# Reading an antibody interface on aconitate hydratase

The target was an aconitate hydratase sequence from Bacillales: MIHCSDRQFVHELIVFELAIRTLKYDFSLLPTFKMHRFYAHMLEQFVESLRIEYAICKKLLAKKGIRLAQFVKVDAYFCDVRLVTAGEELTIRYANQALKIAVEELLFKKLKNESLFPKKHL

The starting binder was an antibody Fv: VH: QVELVQSGAEVKKPGESLKISCKGSGYTFSFRSVGWVRQAPGKGLEWMGIINPGNSNTRYSPSFQGQVTISADKSISTAYLQWSSLKASDTAMYYCATEEDYELDLAYWGQGTLVTVSS VL: DIALTQPASVSGSPGQSITISCTGTSSDIGDDDSVSWYQQHPGKAPKLMIYDDDRRASGVSNRFSGSKSGNTASLTISGLQAEDEADYYCSSIPYRKLKYVFGGGTKLTVL

Heavy- and light-chain residues carry the prefixes H: and L:, and target residues have none. Numbering is sequential along each chain and follows no antibody scheme.

The site was mostly helical. Its nonpolar side chains, including Ile20, Phe27, Val47, Ala55 and Ile56, lay among the acidic Glu44 and Glu48 and the basic Lys24, Arg51, Lys58, Lys59 and Lys63. CDR-H1 and CDR-H2 met the side bearing Phe27, Glu44 and Glu48, CDR-H3 lay around Arg51, and the light chain faced Lys59 and its neighbours.

However plausible they seem, all structures and binding effects here were computed, not measured. Each round was compared with the parent sequence, meaning the best design up to that point.

## The heavy-chain loops, from Glu44 to Lys58

Round 1 introduced H:Glu103Trp, and the binder ended up with far worse predicted binding. In CDR-H3, the glutamate had formed a salt bridge with Lys58 and a backbone hydrogen bond with Arg51. The mutant could not be placed reliably on the target, so its contacts were unknown. The bulky indole may have been hard to accommodate. The starting design remained the parent sequence.

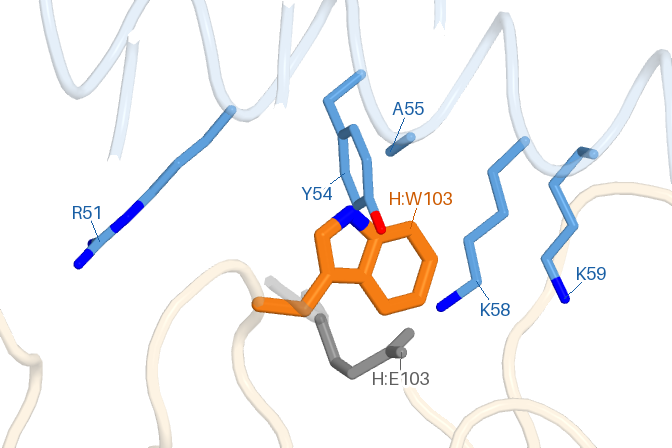
H:Glu103Trp, with the old side chain in gray, the new one in orange, and target residues including Arg51, Tyr54 and Lys58 in blue. These views use one predicted model apiece and draw its polar contacts as dashes; the description keeps to bonds found in a majority of the models.

Round 2 paired H:Gly54Ser with H:Tyr102Asn, and the computed call was worse binding. In CDR-H2, the serine rested against Glu44, which glycine had only grazed. In CDR-H3, the asparagine retained contact with Tyr54 and Lys58 and added a hydrogen bond to Lys24, but gave up the tyrosine's packing against Glu17 and Ile20. Backbone hydrogen bonds to Arg51 and Lys59 disappeared elsewhere. Losing the ring's broad surface was a plausible cost, although neither mutation was tested alone.

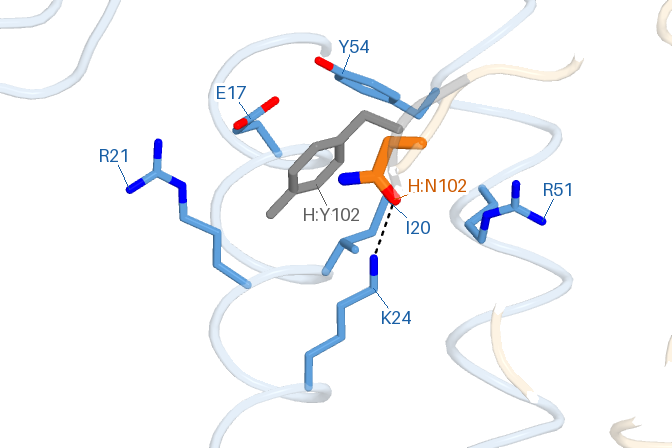
H:Tyr102Asn among target residues including Glu17, Ile20, Lys24 and Tyr54.

In round 3, H:Ser30His with H:Arg32Gln was predicted to weaken binding greatly. Both positions lay in CDR-H1, where the serine had nestled against Glu44 and hydrogen-bonded to it, while the arginine had scarcely reached Arg51. No dependable bound arrangement emerged. Histidine may have fitted poorly in place of a small hydroxyl side chain, or the arginine may have supported the loop.

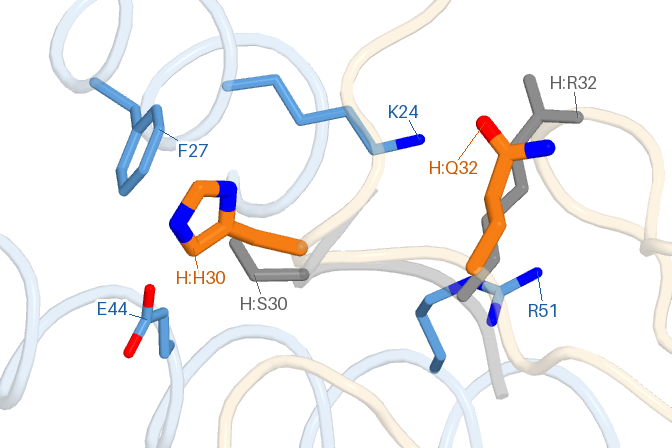
H:Ser30His and H:Arg32Gln with target residues Lys24, Phe27, Glu44 and Arg51.

For round 4, the expectation was that H:Tyr102Glu with H:Leu104Trp weakened binding. The glutamate formed a salt bridge with Lys24 and still touched Ile20 and Tyr54, but lost the tyrosine's contacts with Glu17 and Lys58. The tryptophan spread over Arg51, Ile52 and Ala55, where leucine had met just Ala55, and L:Arg96 reached Ile56. However, H:Glu100 and H:Glu103 lost their backbone hydrogen bonds to Arg51, suggesting that the added packing came at the expense of how CDR-H3 sat.

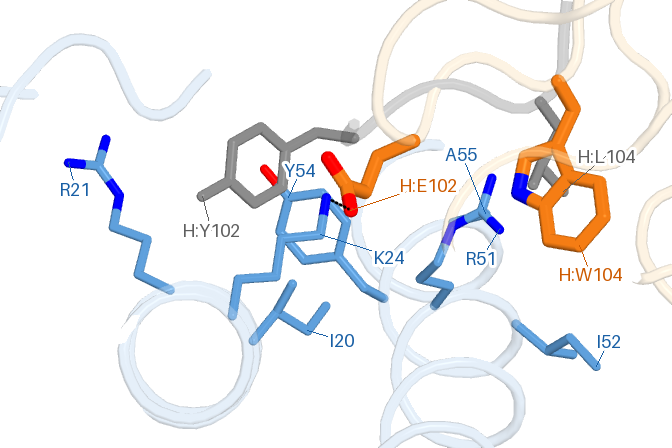
H:Tyr102Glu and H:Leu104Trp near target residues including Ile20, Lys24, Arg51 and Ala55.

## CDR-H1 at the Phe27 and Val47 patch

The modelled outcome of H:Phe31Val in round 5 was a less stable complex. Phenylalanine had lain against Lys24, Phe27, Glu44 and Val47, with a backbone hydrogen bond to Arg51. Valine kept only Phe27 and Val47, and in CDR-H3, H:Tyr102 lost its bond to Lys58 and H:Leu104 its contact with Ala55. Although hydrophobic, valine was probably too short to span this patch.

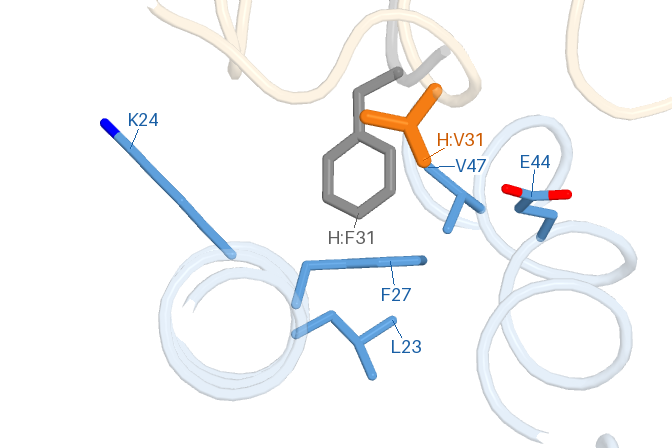
H:Phe31Val beside target residues Leu23, Lys24, Phe27, Glu44 and Val47.

The round 6 mutant, H:Phe31Tyr, was classed by prediction as strongly affinity-reducing. Adding only a hydroxyl to the ring that had covered Phe27 and Val47 left the binder without a convincing placement. One possible reading was that the patch offered neither room nor a hydrogen-bond partner for that group. Phenylalanine stayed.

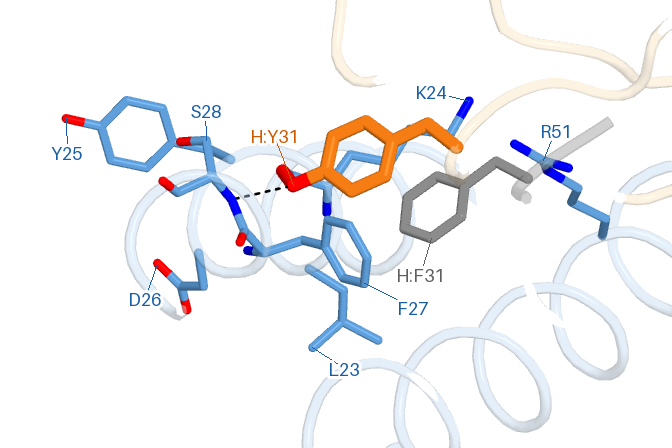
H:Phe31Tyr with target residues including Leu23, Lys24, Phe27 and Arg51.

## CDR-H3 and CDR-L3 around Lys24, Arg51 and Ala55

As for H:Asp101Asn with H:Glu103Asp in round 7, predicted binding ended up far worse. In the parent sequence, H:Asp101 had packed and formed a salt bridge with Lys24, H:Glu103 had paired with Lys58, and both had made backbone hydrogen bonds with Arg51. The mutant's position on the target was uncertain. These conservative-looking mutations removed one charge and shortened the reach of another, and either could have mattered.

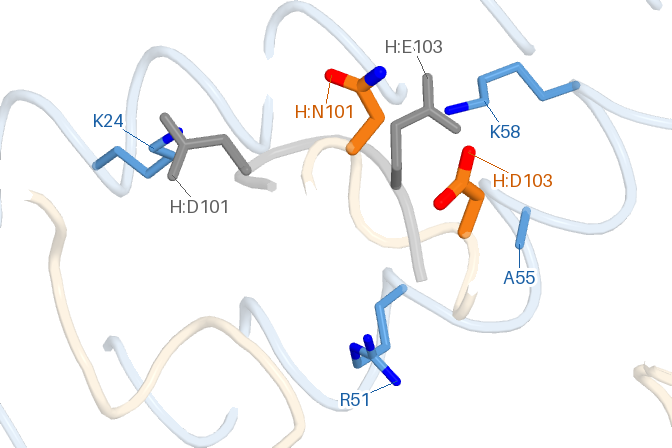
H:Asp101Asn and H:Glu103Asp with target residues Lys24, Arg51, Ala55 and Lys58.

Round 8 combined H:Val34Ile with H:Asp101Arg, and the call was again far worse predicted binding. The CDR-H1 valine had made no consistent target contact, whereas the aspartate had paired with Lys24. No trustworthy complex was obtained. An arginine near Lys24 and Arg51 could have turned attraction into repulsion, though an effect of isoleucine within the antibody could not be excluded.

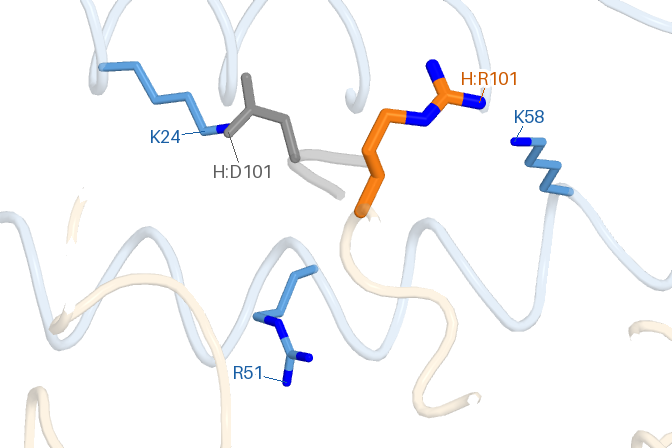
H:Asp101Arg with target residues Lys24, Arg51 and Lys58.

In round 9, H:Glu103Tyr with L:Tyr95Phe strengthened computed binding. H:Tyr103 kept the backbone hydrogen bond to Arg51 without the salt bridge to Lys58, so that bridge appeared dispensable here. In CDR-L3, phenylalanine covered Ala55, Ile56 and Lys59 as tyrosine had, perhaps suiting that largely nonpolar surface without the hydroxyl. H:Glu99 gained packing against Arg51, and L:Asp31 replaced L:Asp32 as the partner of Lys63. Neither mutation could be credited separately, and both entered the new parent sequence.

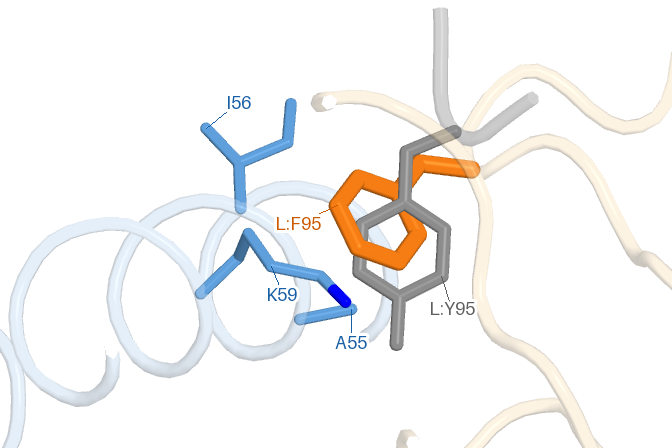
L:Tyr95Phe against target residues Ala55, Ile56 and Lys59.

H:Leu104Gly, in round 10, was expected to weaken binding greatly. In the new parent sequence, this CDR-H3 leucine had leaned on both Arg51 and Ala55. The glycine mutant found no well-defined position on the target. Removing the side chain probably sacrificed packing and made the loop more flexible, so that holding a bound shape cost more. Leucine was retained.

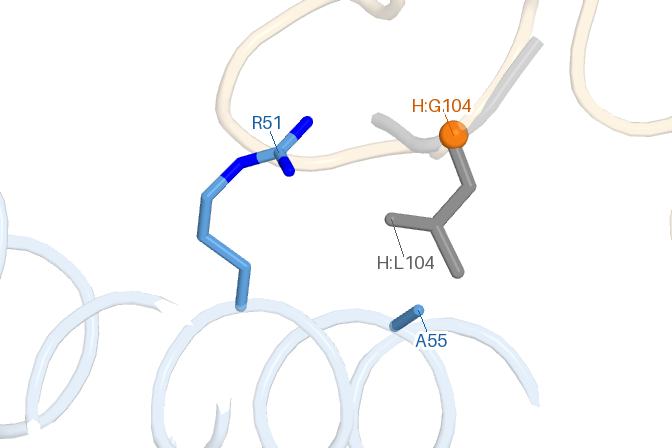
H:Leu104Gly, overlaid on the parent sequence's pose, with target residues Arg51 and Ala55.

## Polar contacts at Glu44, Lys24 and Glu48

The predicted outcome of H:Ser30Thr in round 11 was a more stable complex. Like serine, threonine sat against Glu44 and hydrogen-bonded to it. Elsewhere, H:Tyr102 gained contact with Arg21 and H:Phe31 lost contact with Glu44. These shifts did not clearly explain the gain, although threonine's branched side chain might have steadied CDR-H1 while preserving the hydroxyl. The mutation joined the parent sequence.

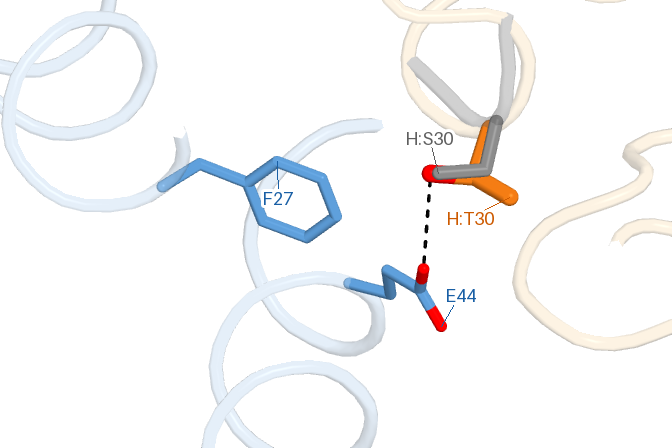
H:Ser30Thr beside target residues Phe27 and Glu44.

The round 12 mutant, H:Asp101Lys, was computed to be strongly affinity-reducing. It replaced the acidic CDR-H3 partner of Lys24 with another lysine, and no reliable binding geometry resulted. This time position 101 changed alone. Together with the asparagine and arginine mutants, it suggested that a negative charge was important beside Lys24 and Arg51.

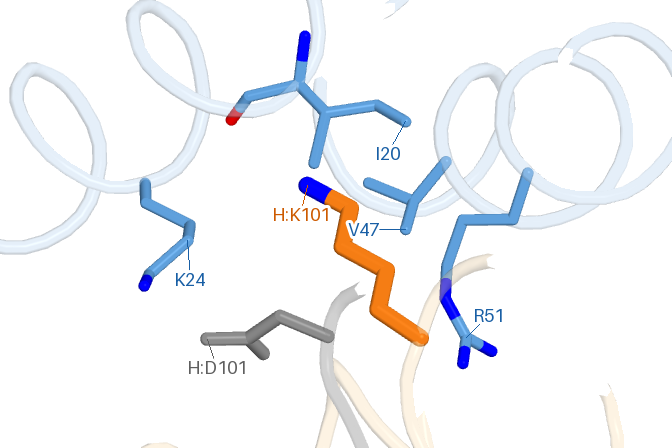
H:Asp101Lys, overlaid on the parent sequence's pose, with target residues Ile20, Lys24, Val47 and Arg51.

With H:Asn52Arg and L:Asp52Gly in round 13, the binder ended up with far worse modelled binding. In CDR-H2, arginine exchanged the asparagine's hydrogen bond to Glu48 for a salt bridge and also reached Ile52. In CDR-L2, glycine removed the salt bridge to Lys58. Contacts with Glu44 and Lys63 were gained elsewhere, while packing against Leu23 and Arg51 was lost. With H:Glu103 already gone, depriving Lys58 of its remaining acidic partner may have been costly, but the long arginine could also have been responsible.

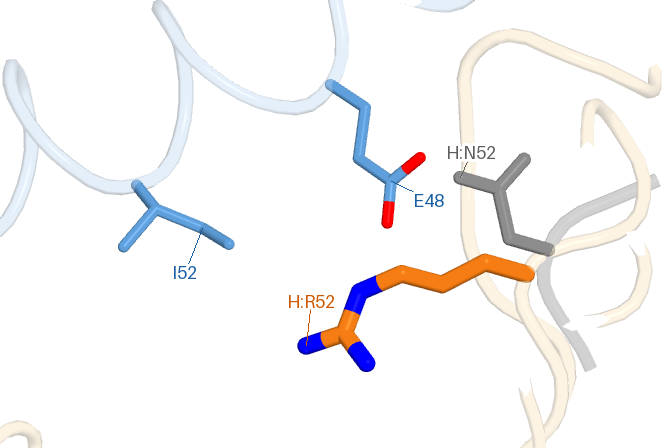
H:Asn52Arg with target residues Glu48 and Ile52.

For H:Asn55His in round 14, the predicted call was worse binding. This CDR-H2 asparagine had only brushed Gln45 and Glu48 in the parent sequence. Histidine settled against Glu44 and Gln45, and H:Phe31 regained Glu44, but H:Glu99 lost its packing against Arg51 and H:Leu104 against Ala55. The larger ring may have gained local contact by displacing CDR-H3. The mutation was not kept.

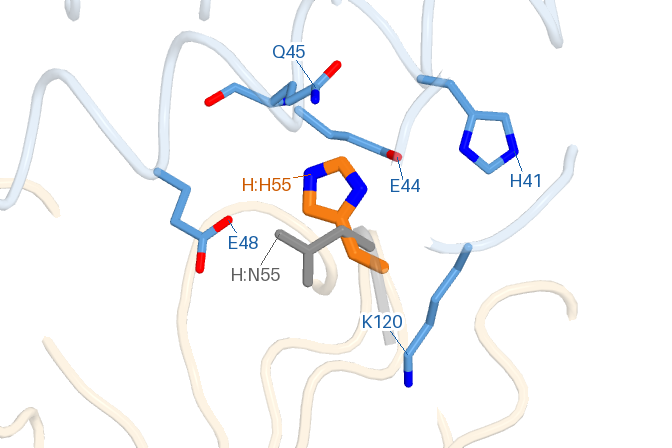
H:Asn55His near target residues including His41, Glu44, Gln45 and Glu48.

## The whole interface

The best design came from round 11 and carried H:Ser30Thr, H:Glu103Tyr and L:Tyr95Phe. Its interface was modelled with confidence, and its predicted binding was far better than that of the starting design.

Its sequence was: VH: QVELVQSGAEVKKPGESLKISCKGSGYTFTFRSVGWVRQAPGKGLEWMGIINPGNSNTRYSPSFQGQVTISADKSISTAYLQWSSLKASDTAMYYCATEEDYYLDLAYWGQGTLVTVSS VL: DIALTQPASVSGSPGQSITISCTGTSSDIGDDDSVSWYQQHPGKAPKLMIYDDDRRASGVSNRFSGSKSGNTASLTISGLQAEDEADYYCSSIPFRKLKYVFGGGTKLTVL

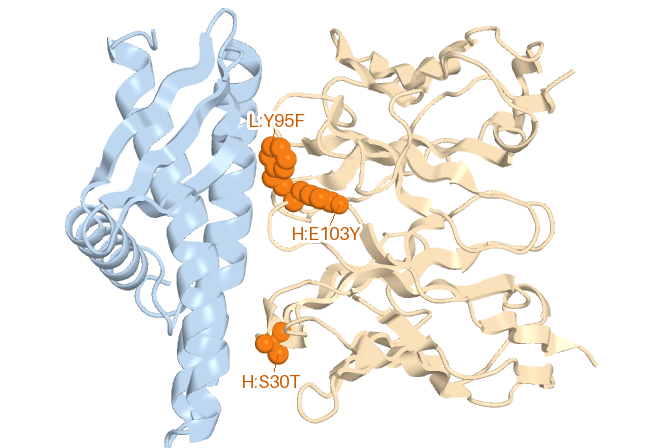
The whole final complex, with the target in pale blue, the binder in pale orange, and side chains differing from the start as orange spheres.

In CDR-H1, the predictions favored a small hydroxyl side chain facing Glu44, with H:Thr30 preferred to serine, and the plain aromatic ring of H:Phe31 against Leu23, Lys24, Phe27 and Val47. In CDR-H3, they favored acidic H:Asp101 beside Lys24 and a medium-sized hydrophobic residue, H:Leu104, over Arg51 and Ala55. The loop also held Arg51 through H:Glu99 and backbone hydrogen bonds. Support for aromatic H:Tyr102, H:Tyr103 and L:Phe95, for polar H:Asn52 at Glu48 and for acidic L:Asp52 at Lys58 came only from paired mutations and was less certain.

In the heavy chain, the predictions argued against a positive charge at 101, valine or tyrosine at 31, tryptophan at 103, glycine at 104 and histidine at 55. More broadly, they disfavored new local contacts that came with a looser fit of CDR-H3 around Arg51.